Target, the putative nuclease HARBI1 from Arctia plantaginis (possibly a single domain of it): MTEFQELFNMPNTLGAVDGTHISIAKPSINHPTAPGNLFYNRKGFYSINCQIVCSAKGKIIGLNPNFPGSTHDAAIWRASTINHFLKSYFLSGERNQWLLGDKGYPLQPWLMTPLMAPTTEAERAYNNYALNDDNHYDVEIQDVNIVVEEENQDFLIEARQIREELIQTHFNY

Starting binder, a 76-residue minibinder: MSDKVEVKKEGNVKIVSYRGFTERAYKFPGTNEVFIESEDDSEDEPENPPSIERIEAIAIMAVLISADDPSKYEII

Backbone model:
């Protein structure tokens, strides 16, 4: 059993991406990069939403601390360097590696996320491993105004196929 | 006070210490993203998984390293 399977009980998992909020004092309304109200998050305090990427061994690899607390995780992810690297690897033919992300993230061939409405025990088992810790943000599903204008539908189709194969191969009994 | 971030520069890498944690970090060229340089894994899992305290400390380090003016935020 590979170390990735042992740690996450999922094959070919590189690690995980998640957002964490760093509490800050109310920023000046004169803040040079963003109006102070953009730092007010949905939990009711001012913060920076810091993206963190960890390896399958739990080592912190990279952080993106550059967004106000009202920024959705998906928007930070789409702008991130690691997303662009993993997309490049996928386009070059590397098709058996991905990060895990919670339901605040877009499903991509290189980013496996939970099913929104699991209906089988295999699907629920997959969701338990993909969610891992917590229901990030509780208020997640109704506020998602993700601008999903970019990649054509081919990536989403491939991502769904990869996720379905993972579910059927490793969580179906 | 002991609640300060200490930074030493070694070329493009910064050695950052905060709340008892020390990391070798660098900004990725062309972005303000921060990467943690892996030391020669001289050991097998000093902490697995990382504690919430470590995650928070490293995230705060990243904010302060990434900013051109680290005083623009007051972390609480």
């Amino acid at each position: 059993m590979t170390e990735f399977q042992e740690l996450f009980n999922m094959p070919n998992t590189l690690g995980a991406v998640d957002g964490t909020h760093i509490s800050i004092a109310k920023p000046s309304i004169n803040h040079p990069t963003a109006p102070g109200n953009l730092f007010y998050n949905r939990k009711g305090f001012y913060s920076i939403n810091c993206q963190i990427v960890c390896s399958a061994k739990g080592k912190i690899i990279g952080l993106n601390p550059n967004f106000p607390g009202s920024t959705h995780d998906a928007a930070i992810w789409r702008a991130s360097t690691i997303n662009h690297f993993l997309k490049s690897y996928f386009l070059s033919g590397e098709r058996n590696q991905w990060l895990l992300g919670d339901k605040g993230y877009p499903l991509q061939p290189w980013l496996m996320t939970p099913l929104m409405a699991p209906t089988t025990e295999a699907e629920r088992a997959y969701n338990n491993y993909a969610l891992n810790d917590d229901n990030h943000y509780d208020v997640e599903i109704q506020d998602v105004n993700i601008v999903v204008e970019e990649e054509n539908q081919d990536f989403l189709i491939e991502a769904r196929q990869i996720r379905e194969e993972l579910i059927q191969t490793h969580f179906n009994y | 006070m002991s609640d300060k971030v200490e930074v030493k520069k070694e070329g493009n890498v910064k050695i950052v210490s905060y709340r008892g944690f020390t990391e070798r970090a660098y900004k990725f060229p062309g972005t303000n993203e921060v990467f943690i340089e892996s030391e020669d894994d001289s050991e097998d899992e000093p902490e697995n998984p990382p504690s919430i305290e470590r995650i928070e400390a490293i995230a705060i380090m990243a904010v302060l390293i990434s900013a051109d003016d680290p005083s623009k935020y007051e972390i609480i």

The site centred on the target strands carrying I61–N64 and I22–S23, flanked by loops and helical T81 and I82. The binder's fourth strand paired with the first stretch, its tail paired with target S23 and A25, and its helix lay across a hydrophobic patch. All structures and binding effects here were computed by a prediction model, with nothing measured at the bench.

The first design made edits E33P, V34H and E74D. Binder E33 had packed against target N64, S80 and T81, hydrogen bonding to both the side chain and backbone of T81, while V34 and E74 had backbone bonds to target L63 and A25, respectively. Predicted affinity fell sharply, and no reliable pose emerged. Proline suits strands poorly and cannot replace glutamate's side-chain bonds, making it a plausible culprit.

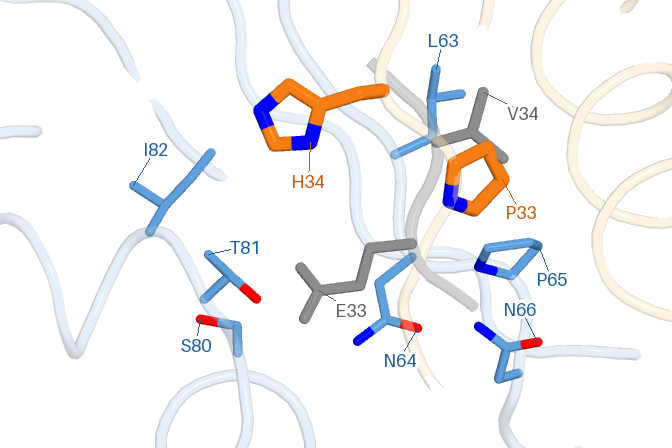
E33P and V34H overlaid on the earlier pose near target L63, N64 and T81, with old side chains gray, new ones orange and target residues blue. These views use one predicted model apiece and draw its polar contacts as dashes; the description keeps to bonds found in a majority of the models.

Next came E33Q with the helix edits I55L and A59L. E33 had bonded to target T81, I55 had touched target I52, and A59 had rested on target I22 and C50. This design was predicted to bind far worse. Q33 bonded to the target L63 backbone instead of T81, L55 made only glancing contact, and L59 spread onto target T20 and I52. The lost bonds or crowding at 59 could have been responsible.

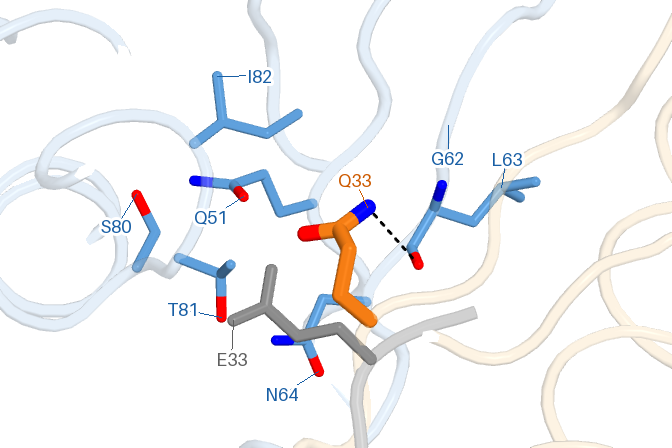
E33Q beside target L63, T81 and I82.

P50N, I55D and E74L replaced residues that had touched target G58, I52 and A25, respectively. The result was a poorer predicted binder. L74 kept its backbone bond, but N50 merely grazed the target, D55 sat against target I60, and binder S66 lost its bond to target N66. Placing a charge on a hydrophobic surface probably cost something.

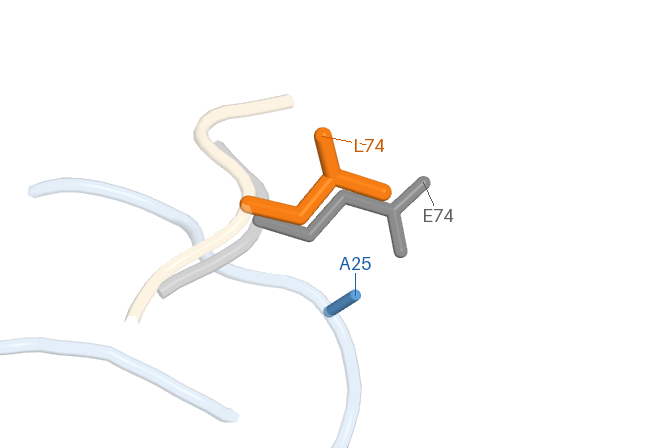
E74L next to target A25.

The fourth design combined E33M, P50S and I75L, at positions that had contacted target T81, G58 and I22, respectively. Predicted affinity dropped steeply. M33 lay on target L63 and N64 without hydrogen bonding, S50 and L75 hardly engaged, and binder F28 and F35 left target T81 and I82. This suggested that E33 helped hold that edge in place.

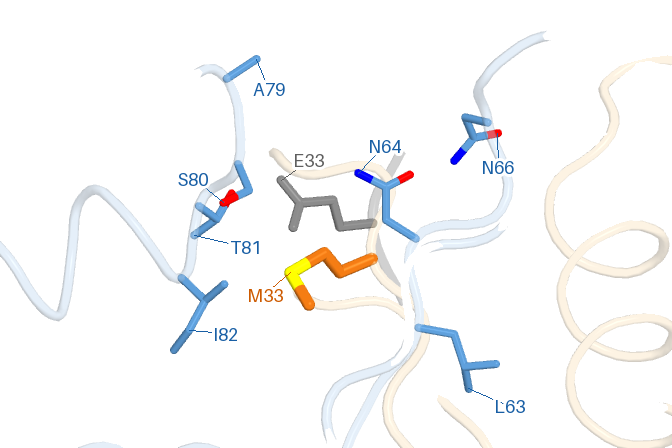
E33M among target L63, N64 and T81.

N32G and E33L changed neighbours on the fourth strand, where N32 had a backbone bond to target N66 and E33 its bonds to target T81. The pair was expected to reduce affinity greatly. G32 preserved its bond, whereas L33 touched only target N64, and binder F28 lost target T81 and F85. Leucine's lack of a polar tip seemed the likelier cause.

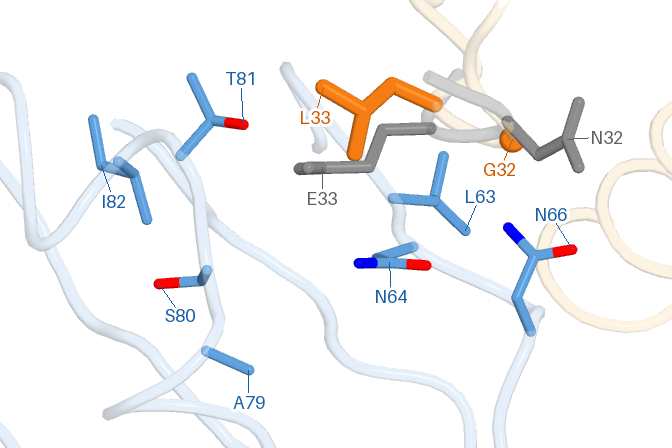
E33L and N32G near target N64, N66 and T81.

Then came F28L, I36V and K72P. F28 had packed on target T81 and F85, I36 on target I60, I61 and L63, and K72 on target H31. Predicted affinity was essentially unchanged, so the starting design remained the incumbent. L28 lost steady contact, V36 kept only its backbone bond to target I61, and P72 gained one to target H31. Either the lost packing mattered little or gains elsewhere offset it.

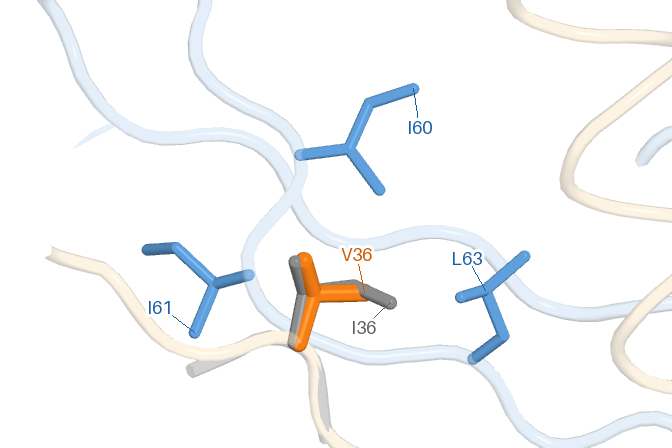
I36V facing target I60, I61 and L63.

The seventh design paired N32G with N48G, a loop edit. N32 had bonded through its backbone to target N66, and N48 had touched target K57. It was predicted to bind better and became the incumbent. G32 kept its bond, binder T31 added another to target N66, and F35 reached target T81, while G48 only brushed the surface. Glycine's freedom may have let the turn settle, though neither edit was tested alone.

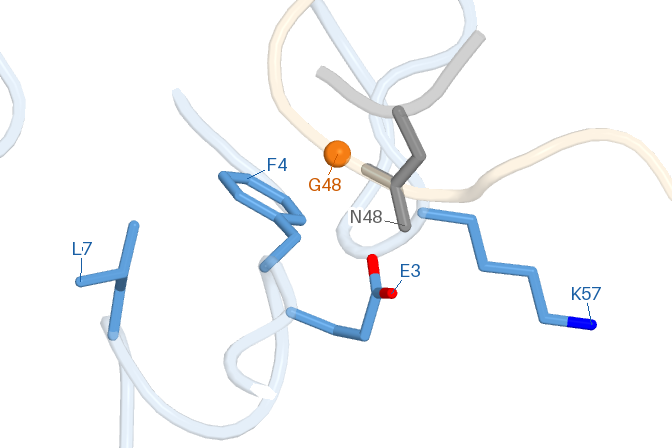
N48G near target F4 and K57.

On that background, I58K and I76F altered a helix residue lying on target I60 and L63 and the last residue, which lay along target S23–A25. This was a much poorer predicted binder. F76 retained the old contacts, but K58 lost target L63. A charged side chain in that hydrophobic patch was the more likely problem.

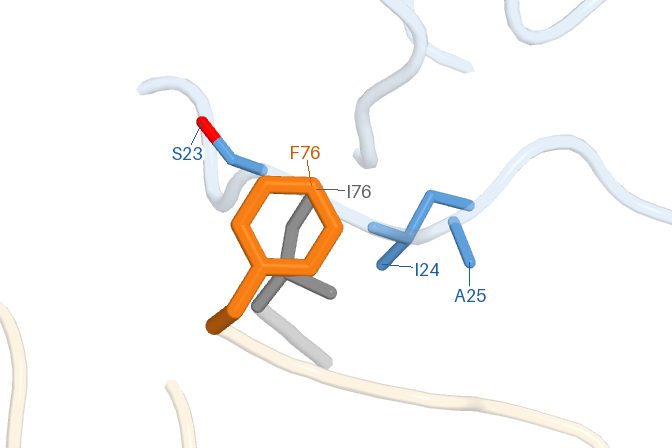
I76F along target S23, I24 and A25.

E33Y, E47D and I60M followed. E33 had bonded to target T81, whereas binder E47 and I60 had only skimmed target K57 and I22. Predicted affinity fell a long way. Y33 bonded to target Q51 instead, D47 lost contact, M60 packed on target I22, and binder T31 lost its bond to target N66. The new contacts apparently could not substitute for the grip on T81.

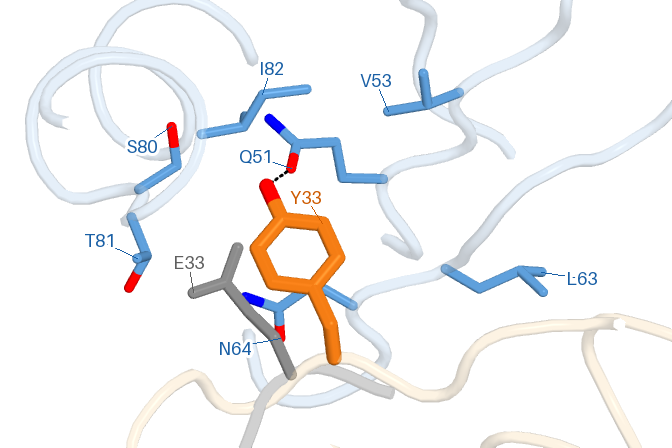
E33Y with target Q51, L63, T81 and I82.

The tenth design carried I36R, S66P and E74T. I36 had packed around target I61, S66 had hydrogen bonded to target N66, and E74 had paired with target A25. It was predicted to bind far worse and could not be placed with confidence. Arginine on a hydrophobic patch and proline in the helix were both plausible causes.

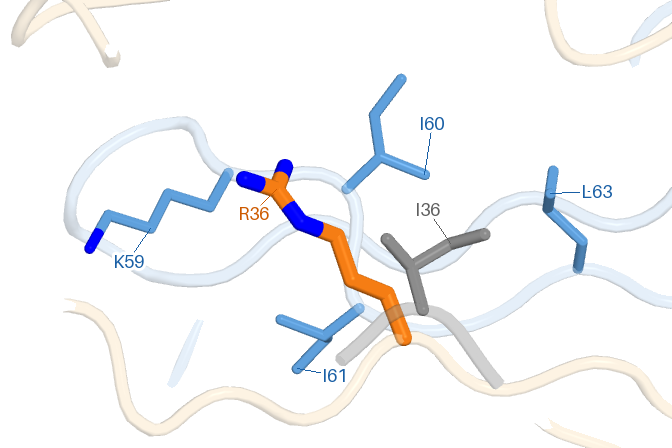
I36R beside target I60, I61 and L63.

P49E and A59S changed a loop residue that grazed target F4 and a helix residue on target I22. Predicted affinity held about level, and the incumbent stayed. E49 made no lasting contact, S59 still touched target I22, and binder D41 formed salt bridges with target K57 and K59. Serine was probably small enough to fit, and the salt bridges brought no evident net gain.

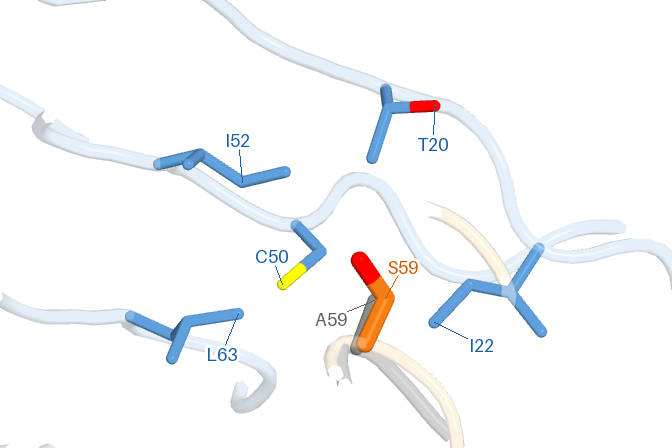
A59S near target I22, C50 and I52.

E33W and I36L replaced the residue bonded to target T81 and the one packed on target I60, I61 and L63. These edits were expected to reduce affinity severely, and no dependable pose was found. Bulky tryptophan could not reproduce glutamate's bonds, though leucine's different branching may also have contributed.

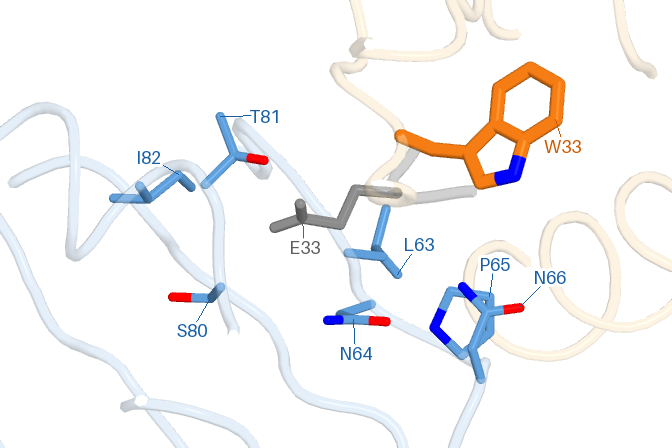
E33W overlaid on the earlier pose near target N64, S80 and T81.

In the thirteenth design, V34L, I58P and A59T changed a strand residue paired with target L63 and helix residues on target I60, L63 and I22. Predicted affinity fell heavily. L34 kept its backbone bond and added packing, but the pose shifted and both helix positions lost steady contact. A mid-helix proline probably distorted that face.

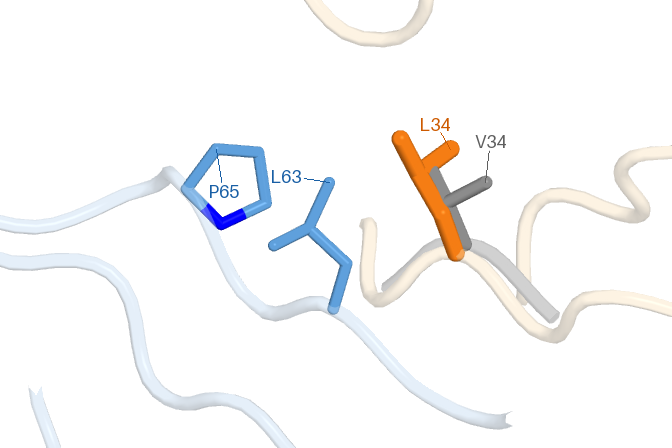
V34L beside target L63 and P65.

E74N and I75T edited the tail, where E74 had paired with target A25 and I75 had lightly touched target I22–I24. The design was predicted to bind much worse. N74 lost the backbone bond, T75 lost contact, and binder I76 no longer packed on target S23 and I24. The tail seemed to have loosened, perhaps because both replacements were short and polar.

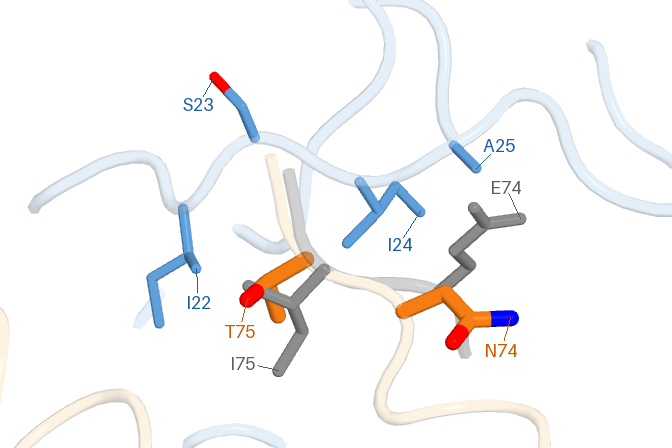
E74N and I75T along target I22 to A25.

F28L, I58V and A67N changed a residue on target T81, another on target I60 and L63, and one with no steady contact. Predicted affinity rose, making this the incumbent. L28 and V58 kept those contacts, N67 stayed clear, and binder R54 gained target I60 as F35 lost target T81. Valine may have fitted more comfortably, but the contacts did not clearly explain the gain.

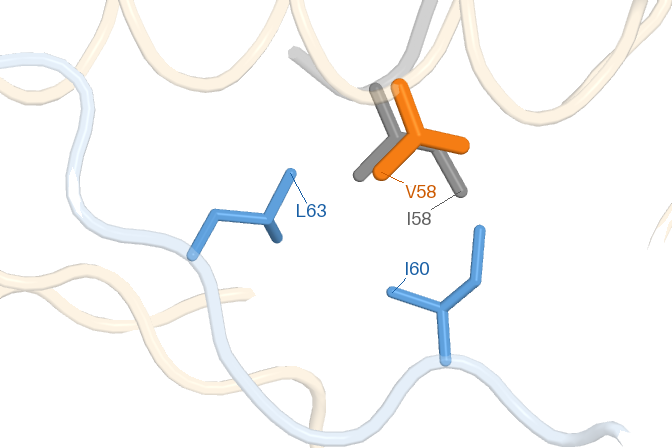
I58V against target I60 and L63.

The best design overall carried F28L, N32G, N48G, I58V and A67N, and was predicted to bind better than the start, with a confidently modelled interface: MSDKVEVKKEGNVKIVSYRGFTERAYKLPGTGEVFIESEDDSEDEPEGPPSIERIEAVAIMAVLISNDDPSKYEII

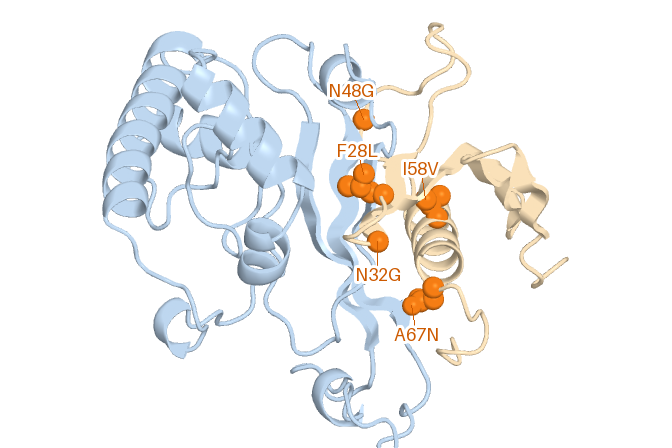
The final complex, with the target pale blue, the binder pale orange and the changed side chains as orange spheres.

For this target, the predictions favoured glutamate at binder position 33, hydrogen bonded to target T81. Every design that replaced it, even with glutamine, fared far worse, although each carried other edits too. They also favoured intact backbone pairing, from binder 34 and 36 to target L63 and I61 and from binder 74 and 76 to target A25 and S23. Isoleucine or valine suited binder 36 and 58, small alanine or serine suited 59, and isoleucine remained the safest choice at 55 and 75. Glycines at 32 and 48 were favoured as a pair. The changes to avoid appeared to be charges on the hydrophobic patch, prolines in the pairing strand or helix, and short polar replacements that loosened the tail.